Researcher: The target is a ParE-like toxin domain-containing protein from the Parcubacteria group.

Target sequence: MISSTTEKFELLFSKLPPHVQKSARRNLFMWMNNPSHPSLLFKKPFAGKPFWSIRITKGYRAIGYLKSDQMFWFWIGNHDDYERFLAKL

Starting nanobody, numbered sequentially along the chain: EVQLVESGGGVVQPGGSLRLSCAASGSISSNSDLAWYRQAPGKQRELVALIEFDGDIISADSVKGRFTISRVNAKDTVYLQMNSLRPEDTALYYCYMFRLGGGILGSYWGQGTLVTVSS

The predicted pose of the binder on its target:
Amino acid sequence: MISSTTEKFELLFSKLPPHVQKSARRNLFMWMNNPSHPSLLFKKPFAGKPFWSIRITKGYRAIGYLKSDQMFWFWIGNHDDYERFLAKL
Amino acid sequence: EVQLVESGGGVVQPGGSLRLSCAASGSISSNSDLAWYRQAPGKQRELVALIEFDGDIISADSVKGRFTISRVNAKDTVYLQMNSLRPEDTALYYCYMFRLGGGILGSYWGQGTLVTVSS
Repeated sequence: MISSTTEKFELLFSKLPPHVQKSARRNLFMWMNNPSHPSLLFKKPFAGKPFWSIRITKGYRAIGYLKSDQMFWFWIGNHDDYERFLAKL
Repeated sequence: EVQLVESGGGVVQPGGSLRLSCAASGSISSNSDLAWYRQAPGKQRELVALIEFDGDIISADSVKGRFTISRVNAKDTVYLQMNSLRPEDTALYYCYMFRLGGGILGSYWGQGTLVTVSS
């Protein structure tokens, strides 16, 4: 099974502190195998929109776009940037 | 596309040893995490051991001290050395790869190799 990451996700990921990068890998690993795991907080931040989020750490989130049963992870960042990004959706 | 092929399964007596191998058809890159899972009849598939891209290892409590995961990236191979085998280790053992990088978020499963531990 393959989900996708976008160029934007890859760029944002590369700028994260190394320990956050490792946590992101672990949580995406977990999401691929058990998306319902409570620590992920896998949820839609807005009803009626195809965006989903997971928790990476207390201070970091990732956002994906669900289309045709395939997840496209397009954004990752700190919680403050996450809140600002959601306000623009 | 990555294909994973396990080998080394078989029938052994309790206390015996086996070494499982998994060959990847694609390159095992520095952005890959590799694992062994197992599934016994009537049970859910469970993680046995994981070796992350940076060499960190996580093992199930039930196998600590008995099973050792290792990887040789130059050979595109991951191994599971299983010592002091017990009947409860009987299961179908699967190789697993997680990849994150190059626009790919992927999980890849082998078909499994059967390990039977019985007297």

Modeller: Every structure and every effect on binding here is computed, not measured.

Researcher: Is it true that L50V in the nanobody would leave predicted binding unaffected?

Modeller: No, binding is predicted to rise. This CDR2 position rests against the target's F29 with either side chain. With valine, the binder's D33 also reaches F29 and its F98 reaches the target's M32, so the shorter residue may let the surfaces settle closer. L50V becomes the parent.

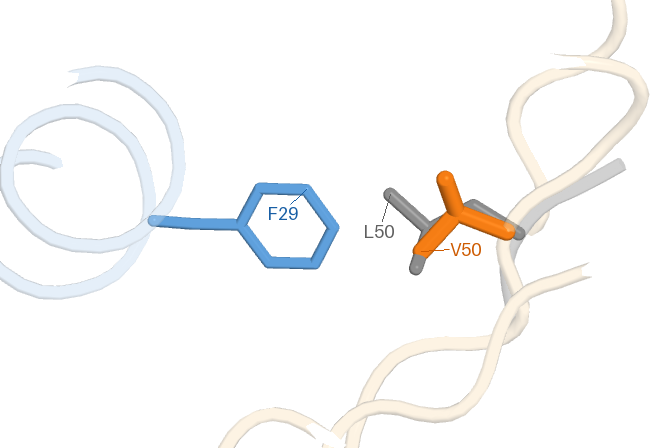
L50V beside the target's F29, with the old side chain gray, the new one orange and target residues blue. Dashes in these pictures mark polar contacts in a single prediction; the text goes by what most predictions agree on, which may be fewer bonds.

Researcher: Tighter or looser predicted binding after V50L+F53P+D54G+D56S?

Modeller: Much looser, with no reliable pose. In the parent, F53 lies against the target's R25, while D54 and D56 form salt bridges with its K22. Removing two negative charges opposite a basic patch is a plausible cause, though proline could also distort CDR2. The parent stays.

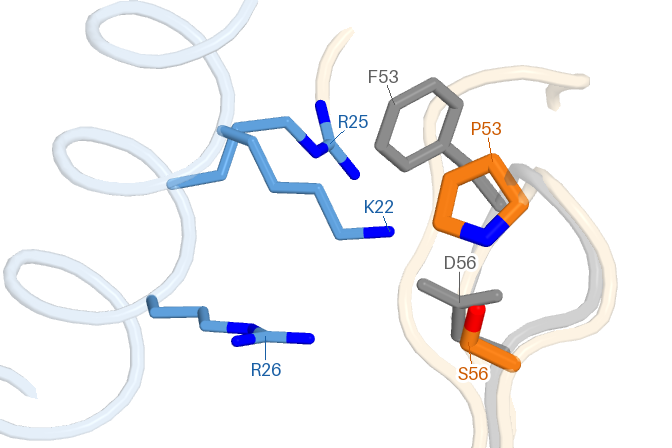
F53P and D56S near the target's K22, R25 and R26, with the variant laid onto the parent's pose.

Researcher: Does L105N+G106V weaken or strengthen modelled binding?

Modeller: It weakens it greatly. In CDR3, L105 covers the target's S3, S4, L28 and M32, whereas asparagine only grazes the start of the target chain. V106 gains contact with S3, S4 and M32, including a backbone hydrogen bond to S3, but the target's R25 loses its bonds to the binder's D33 and L100. The new contacts apparently cannot compensate.

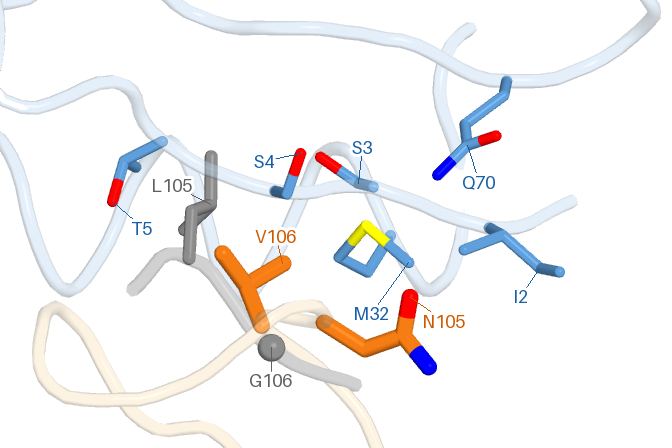
L105N and G106V near the target's S3, S4, T5 and M32, with the parent laid onto the new pose.

Researcher: Is the predicted effect of N31Y+I58Y+G101H+G102R on affinity positive, negative or null?

Modeller: Strongly negative. Y31 keeps the backbone hydrogen bond to the target's R25, and the other new residues make little or no contact. Meanwhile, the binder's F98 loses its packing against R25, and L100 against the target's L28. Replacing two glycines may reshape CDR3, but no edit is isolated.

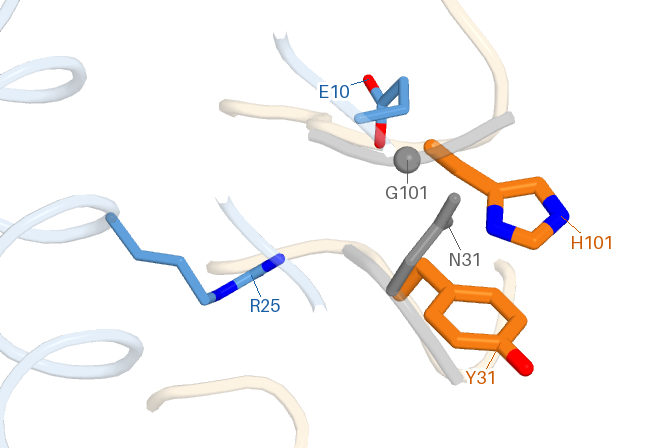
N31Y and G101H with the target's E10 and R25.

Researcher: Tell me whether D33N+F53P+Y96F+L105I is expected to gain or lose affinity.

Modeller: It is expected to lose a great deal. N33 in the binder cannot keep aspartate's salt bridge to the target's R25, and P53 only brushes that arginine. F96 still meets the target's F29 but lacks the hydroxyl that bonded to the target's N33. I105 touches the target's S4 and T5 but gives up L28 and M32. Any of these losses could contribute.

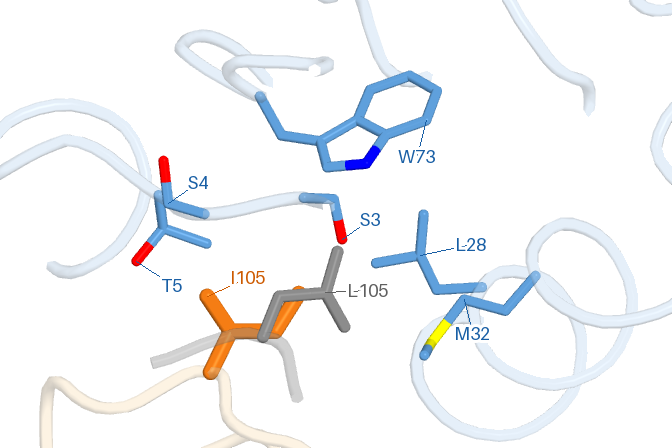
L105I among the target's S3, S4, T5, L28, M32 and W73.

Researcher: State whether F53N+L100F is favourable or unfavourable for predicted binding.

Modeller: Favourable. N53 stays against the target's R25 and adds a hydrogen bond to it. F100 keeps leucine's contacts with the target's F13, R25 and L28 and extends to T5 and F9, so the larger ring seems to fill this hydrophobic patch better. The binder's F98 does lose contact with R25. The two edits share the credit and enter the parent together.

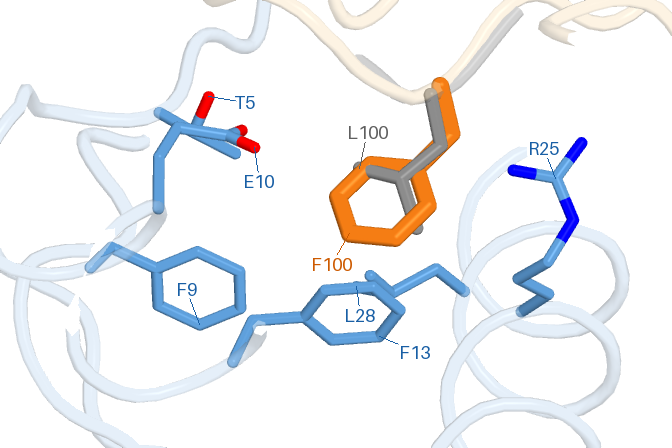
L100F among the target's T5, F9, E10, F13, R25 and L28.

Researcher: Would D54Y+F98L leave predicted binding unaffected?

Modeller: No, it drops sharply, and no dependable pose emerges. The parent's D54 pairs with the target's K22, and its F98 sits on the target's L28, F29 and M32. Losing the charge, the ring or both could be responsible.

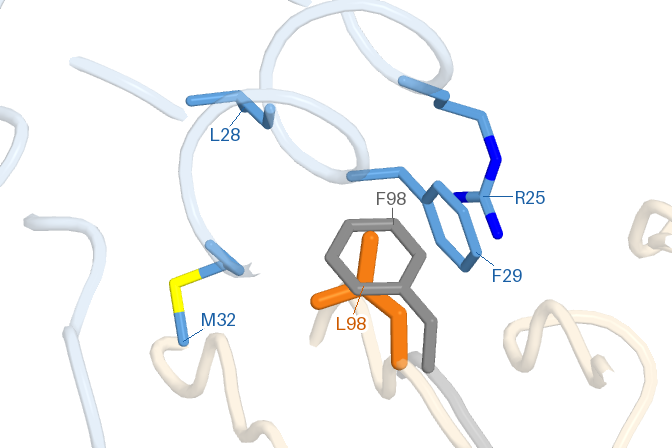
F98L with the target's R25, L28, F29 and M32.

Researcher: Tighter or looser in the model after S107N?

Modeller: Neither, really. Asparagine packs against the target's M32, which serine only skimmed, and the binder's G103 gains a backbone hydrogen bond to the target's E10. These additions seem to count for little, and the parent is unchanged.

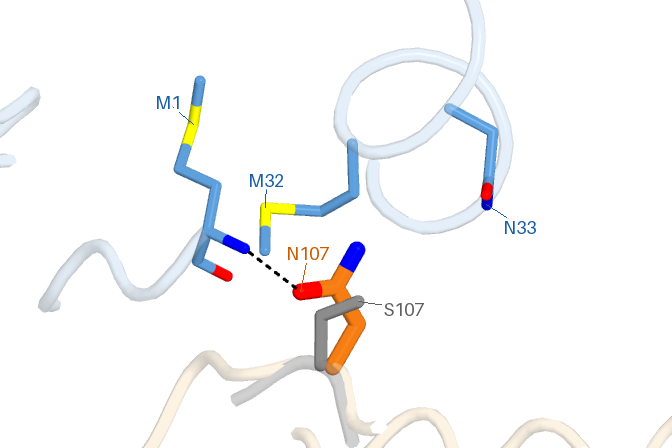
S107N near the target's M1, M32 and N33.

Researcher: Does G102N weaken or strengthen predicted binding?

Modeller: Neither; it's steady. Glycine and asparagine alike have only marginal contact with the target's E10, which fits a position at the edge of the interface. The edit is not kept.

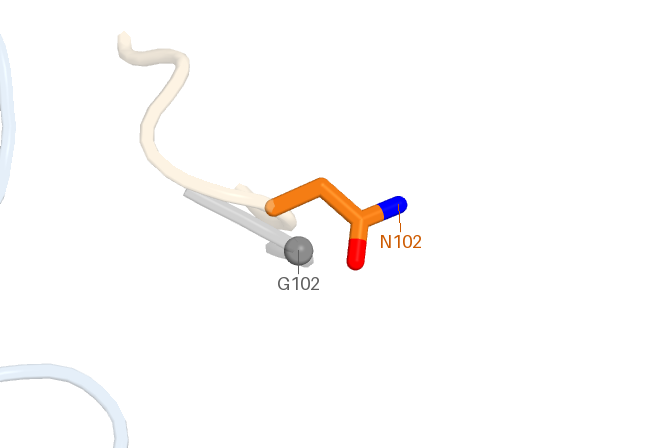
G102N, with no target residue close enough to be drawn.

Researcher: Is the computed effect of D33P+Y96F+G103S+G106F positive, negative or null?

Modeller: Heavily negative, leaving the pose uncertain. Proline removes the charge that paired with the target's R25, and phenylalanine at 96 removes the hydroxyl that bonded to its N33. The two glycines had little contact, but may give CDR3 useful flexibility. These effects cannot be separated.

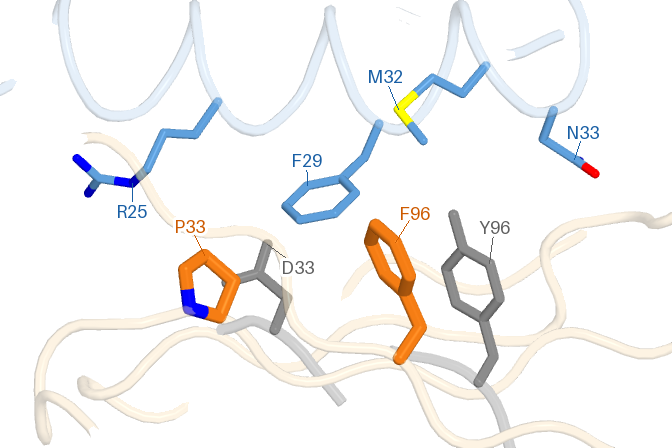
D33P and Y96F with the target's R25, F29, M32 and N33.

Researcher: Does S30I+D54Y gain or lose predicted affinity?

Modeller: It loses a lot. Position 30 has no lasting contact before or after, while Y54 gives up the salt bridge to the target's K22 and gains nothing. Nearby, the binder's E52 loses its own bridge to K22, and N53 its hydrogen bond to the target's R25. That points to D54Y, consistent with both earlier variants lacking this aspartate, though it never appears alone.

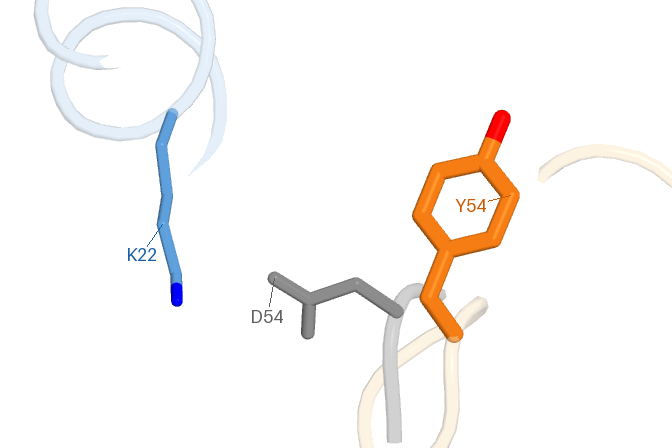
D54Y and the target's K22.

Researcher: Is S32T+G102N+G106D+S107N favourable or unfavourable in the predictions?

Modeller: Favourable, although the contacts don't explain why. T32, N102 and D106 remain at the fringes of the target's R25, E10 and M32 respectively, and N107 again packs against M32. G102N and S107N were each neutral alone, so the gain may come from the other two edits or from the combination. All four join the parent.

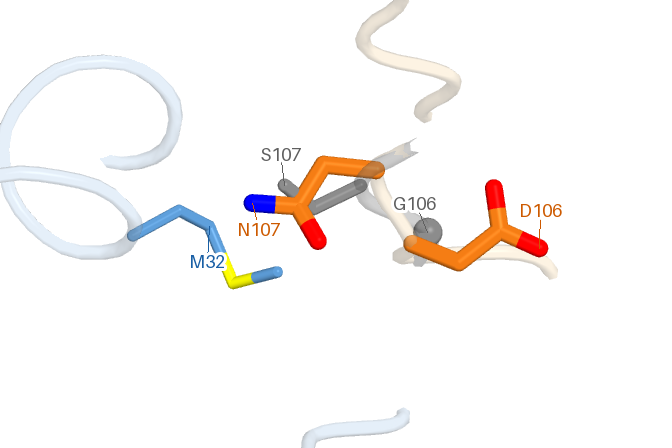
S107N and G106D beside the target's M32.

Researcher: Is it true that F100E would leave modelled binding unaffected?

Modeller: No, it falls steeply, and the binder has no convincing placement. F100 rests on the target's F9, F13, R25 and L28. Glutamate would bring a charge into that largely hydrophobic patch, and the nearby arginine apparently does not make up for it.

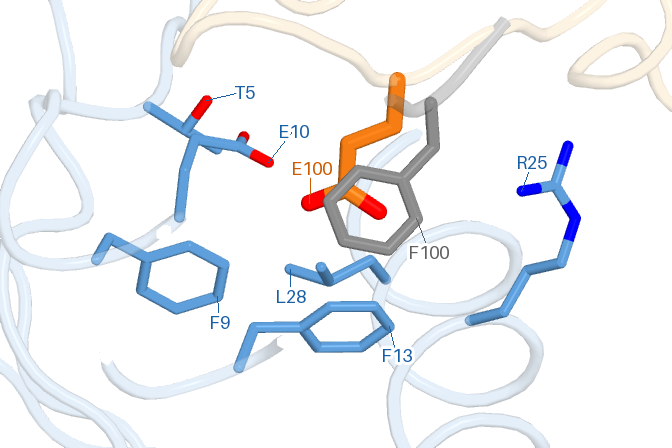
F100E near the target's F9, F13, R25 and L28, with the variant laid onto the parent's pose.

Researcher: Tighter or looser predicted binding after N31Q+V50I+F98L+G103L?

Modeller: Far looser. Q31 loses the backbone hydrogen bond to the target's R25, L98 no longer reaches its L28, and the binder's D56 loses a salt bridge to the target's R26. I50 still meets the target's F29, and L103 adds contacts with its T6, E7 and E10. Those peripheral gains seem not to offset the central losses.

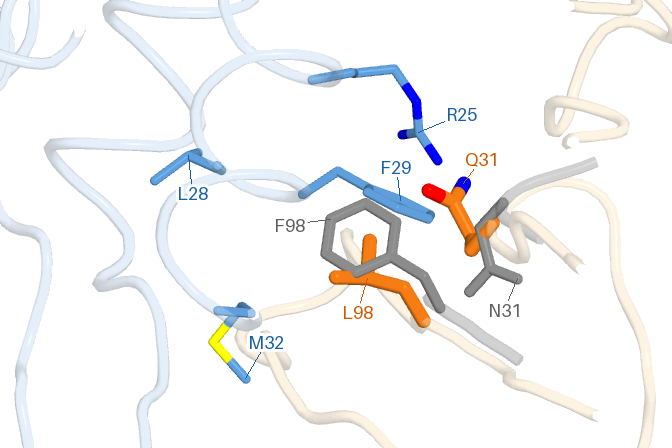
F98L and N31Q with the target's R25, L28, F29 and M32.

Researcher: Does F100H weaken or strengthen computed binding?

Modeller: It weakens it severely, again without a trustworthy pose. Histidine keeps a ring, but a smaller, more polar one, opposite the target's F9, F13 and L28. Since leucine held a pose here and glutamate did not, hydrophobicity appears to matter more than having a ring.

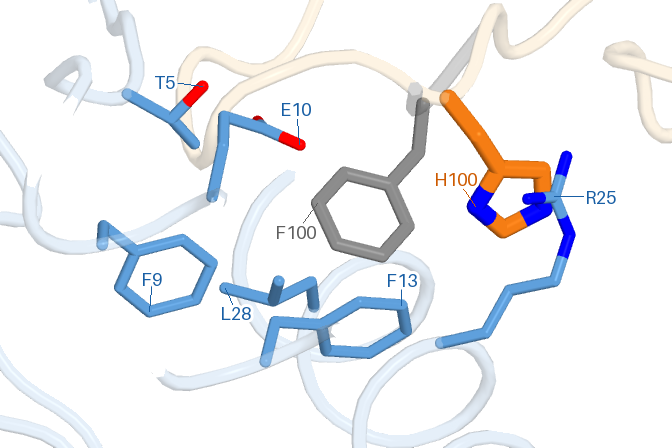
F100H near the target's F9, F13, R25 and L28, with the variant laid onto the parent's pose.

Researcher: Is the predicted effect of T32E+D56E+Y96T+D106L positive, negative or null?

Modeller: Strongly negative. E56 keeps the salt bridges to the target's K22 and R26, while E32 and L106 contribute little contact. T96 hardly reaches the target's F29 and N33, where tyrosine packed and hydrogen-bonded. The binder's A35 and Y37 pick up contacts there, but its N53 and F100 lose their hydrogen bonds to the target's R25. Y96T is a plausible cause, though unproven.

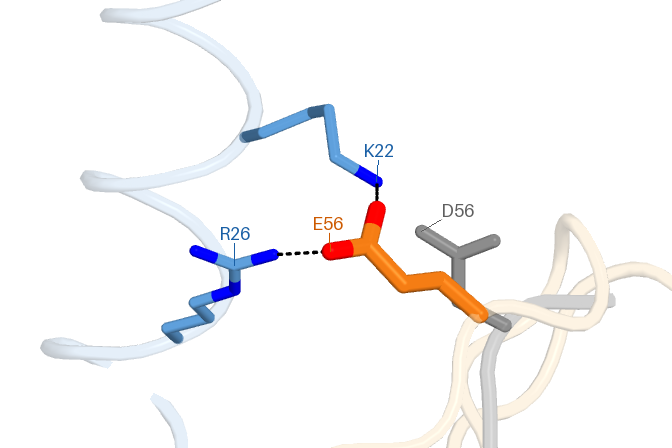
D56E with the target's K22 and R26.

Researcher: Which design is best overall?

Modeller: The current parent, S32T+L50V+F53N+L100F+G102N+G106D+S107N relative to the start. It is predicted to bind far better than the original, with a confidently modelled interface.

Final sequence: EVQLVESGGGVVQPGGSLRLSCAASGSISSNTDLAWYRQAPGKQRELVAVIENDGDIISADSVKGRFTISRVNAKDTVYLQMNSLRPEDTALYYCYMFRFGNGILDNYWGQGTLVTVSS

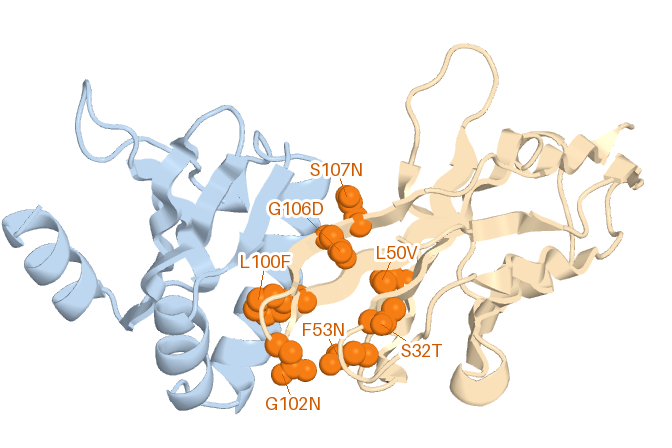
The final complex, with the target pale blue, the binder pale orange and side chains that differ from the start as orange spheres.

Researcher: What does this target want from a binder?

Modeller: The predictions favor hydrophobic packing beside a set of acidic and polar contacts. The clearest need is a large nonpolar residue at binder position 100, with phenylalanine covering the target's F9, F13 and L28. The binder's F98 and L105 cover the target's L28 and M32, a compact V50 suits its F29, and Y96 offers both a ring for F29 and a hydroxyl for its N33.

The target's K22 and R26 call for acids at binder positions 52, 54 and 56. Its R25 is held by the binder's D33, N53 and the backbone at 31 and 100.

The predictions argue against polar or charged residues at 100. Less firmly, because those edits came in groups, they argue against removing the acids, shrinking the aromatics at 96 and 98, or trading central contacts for new ones at the edge.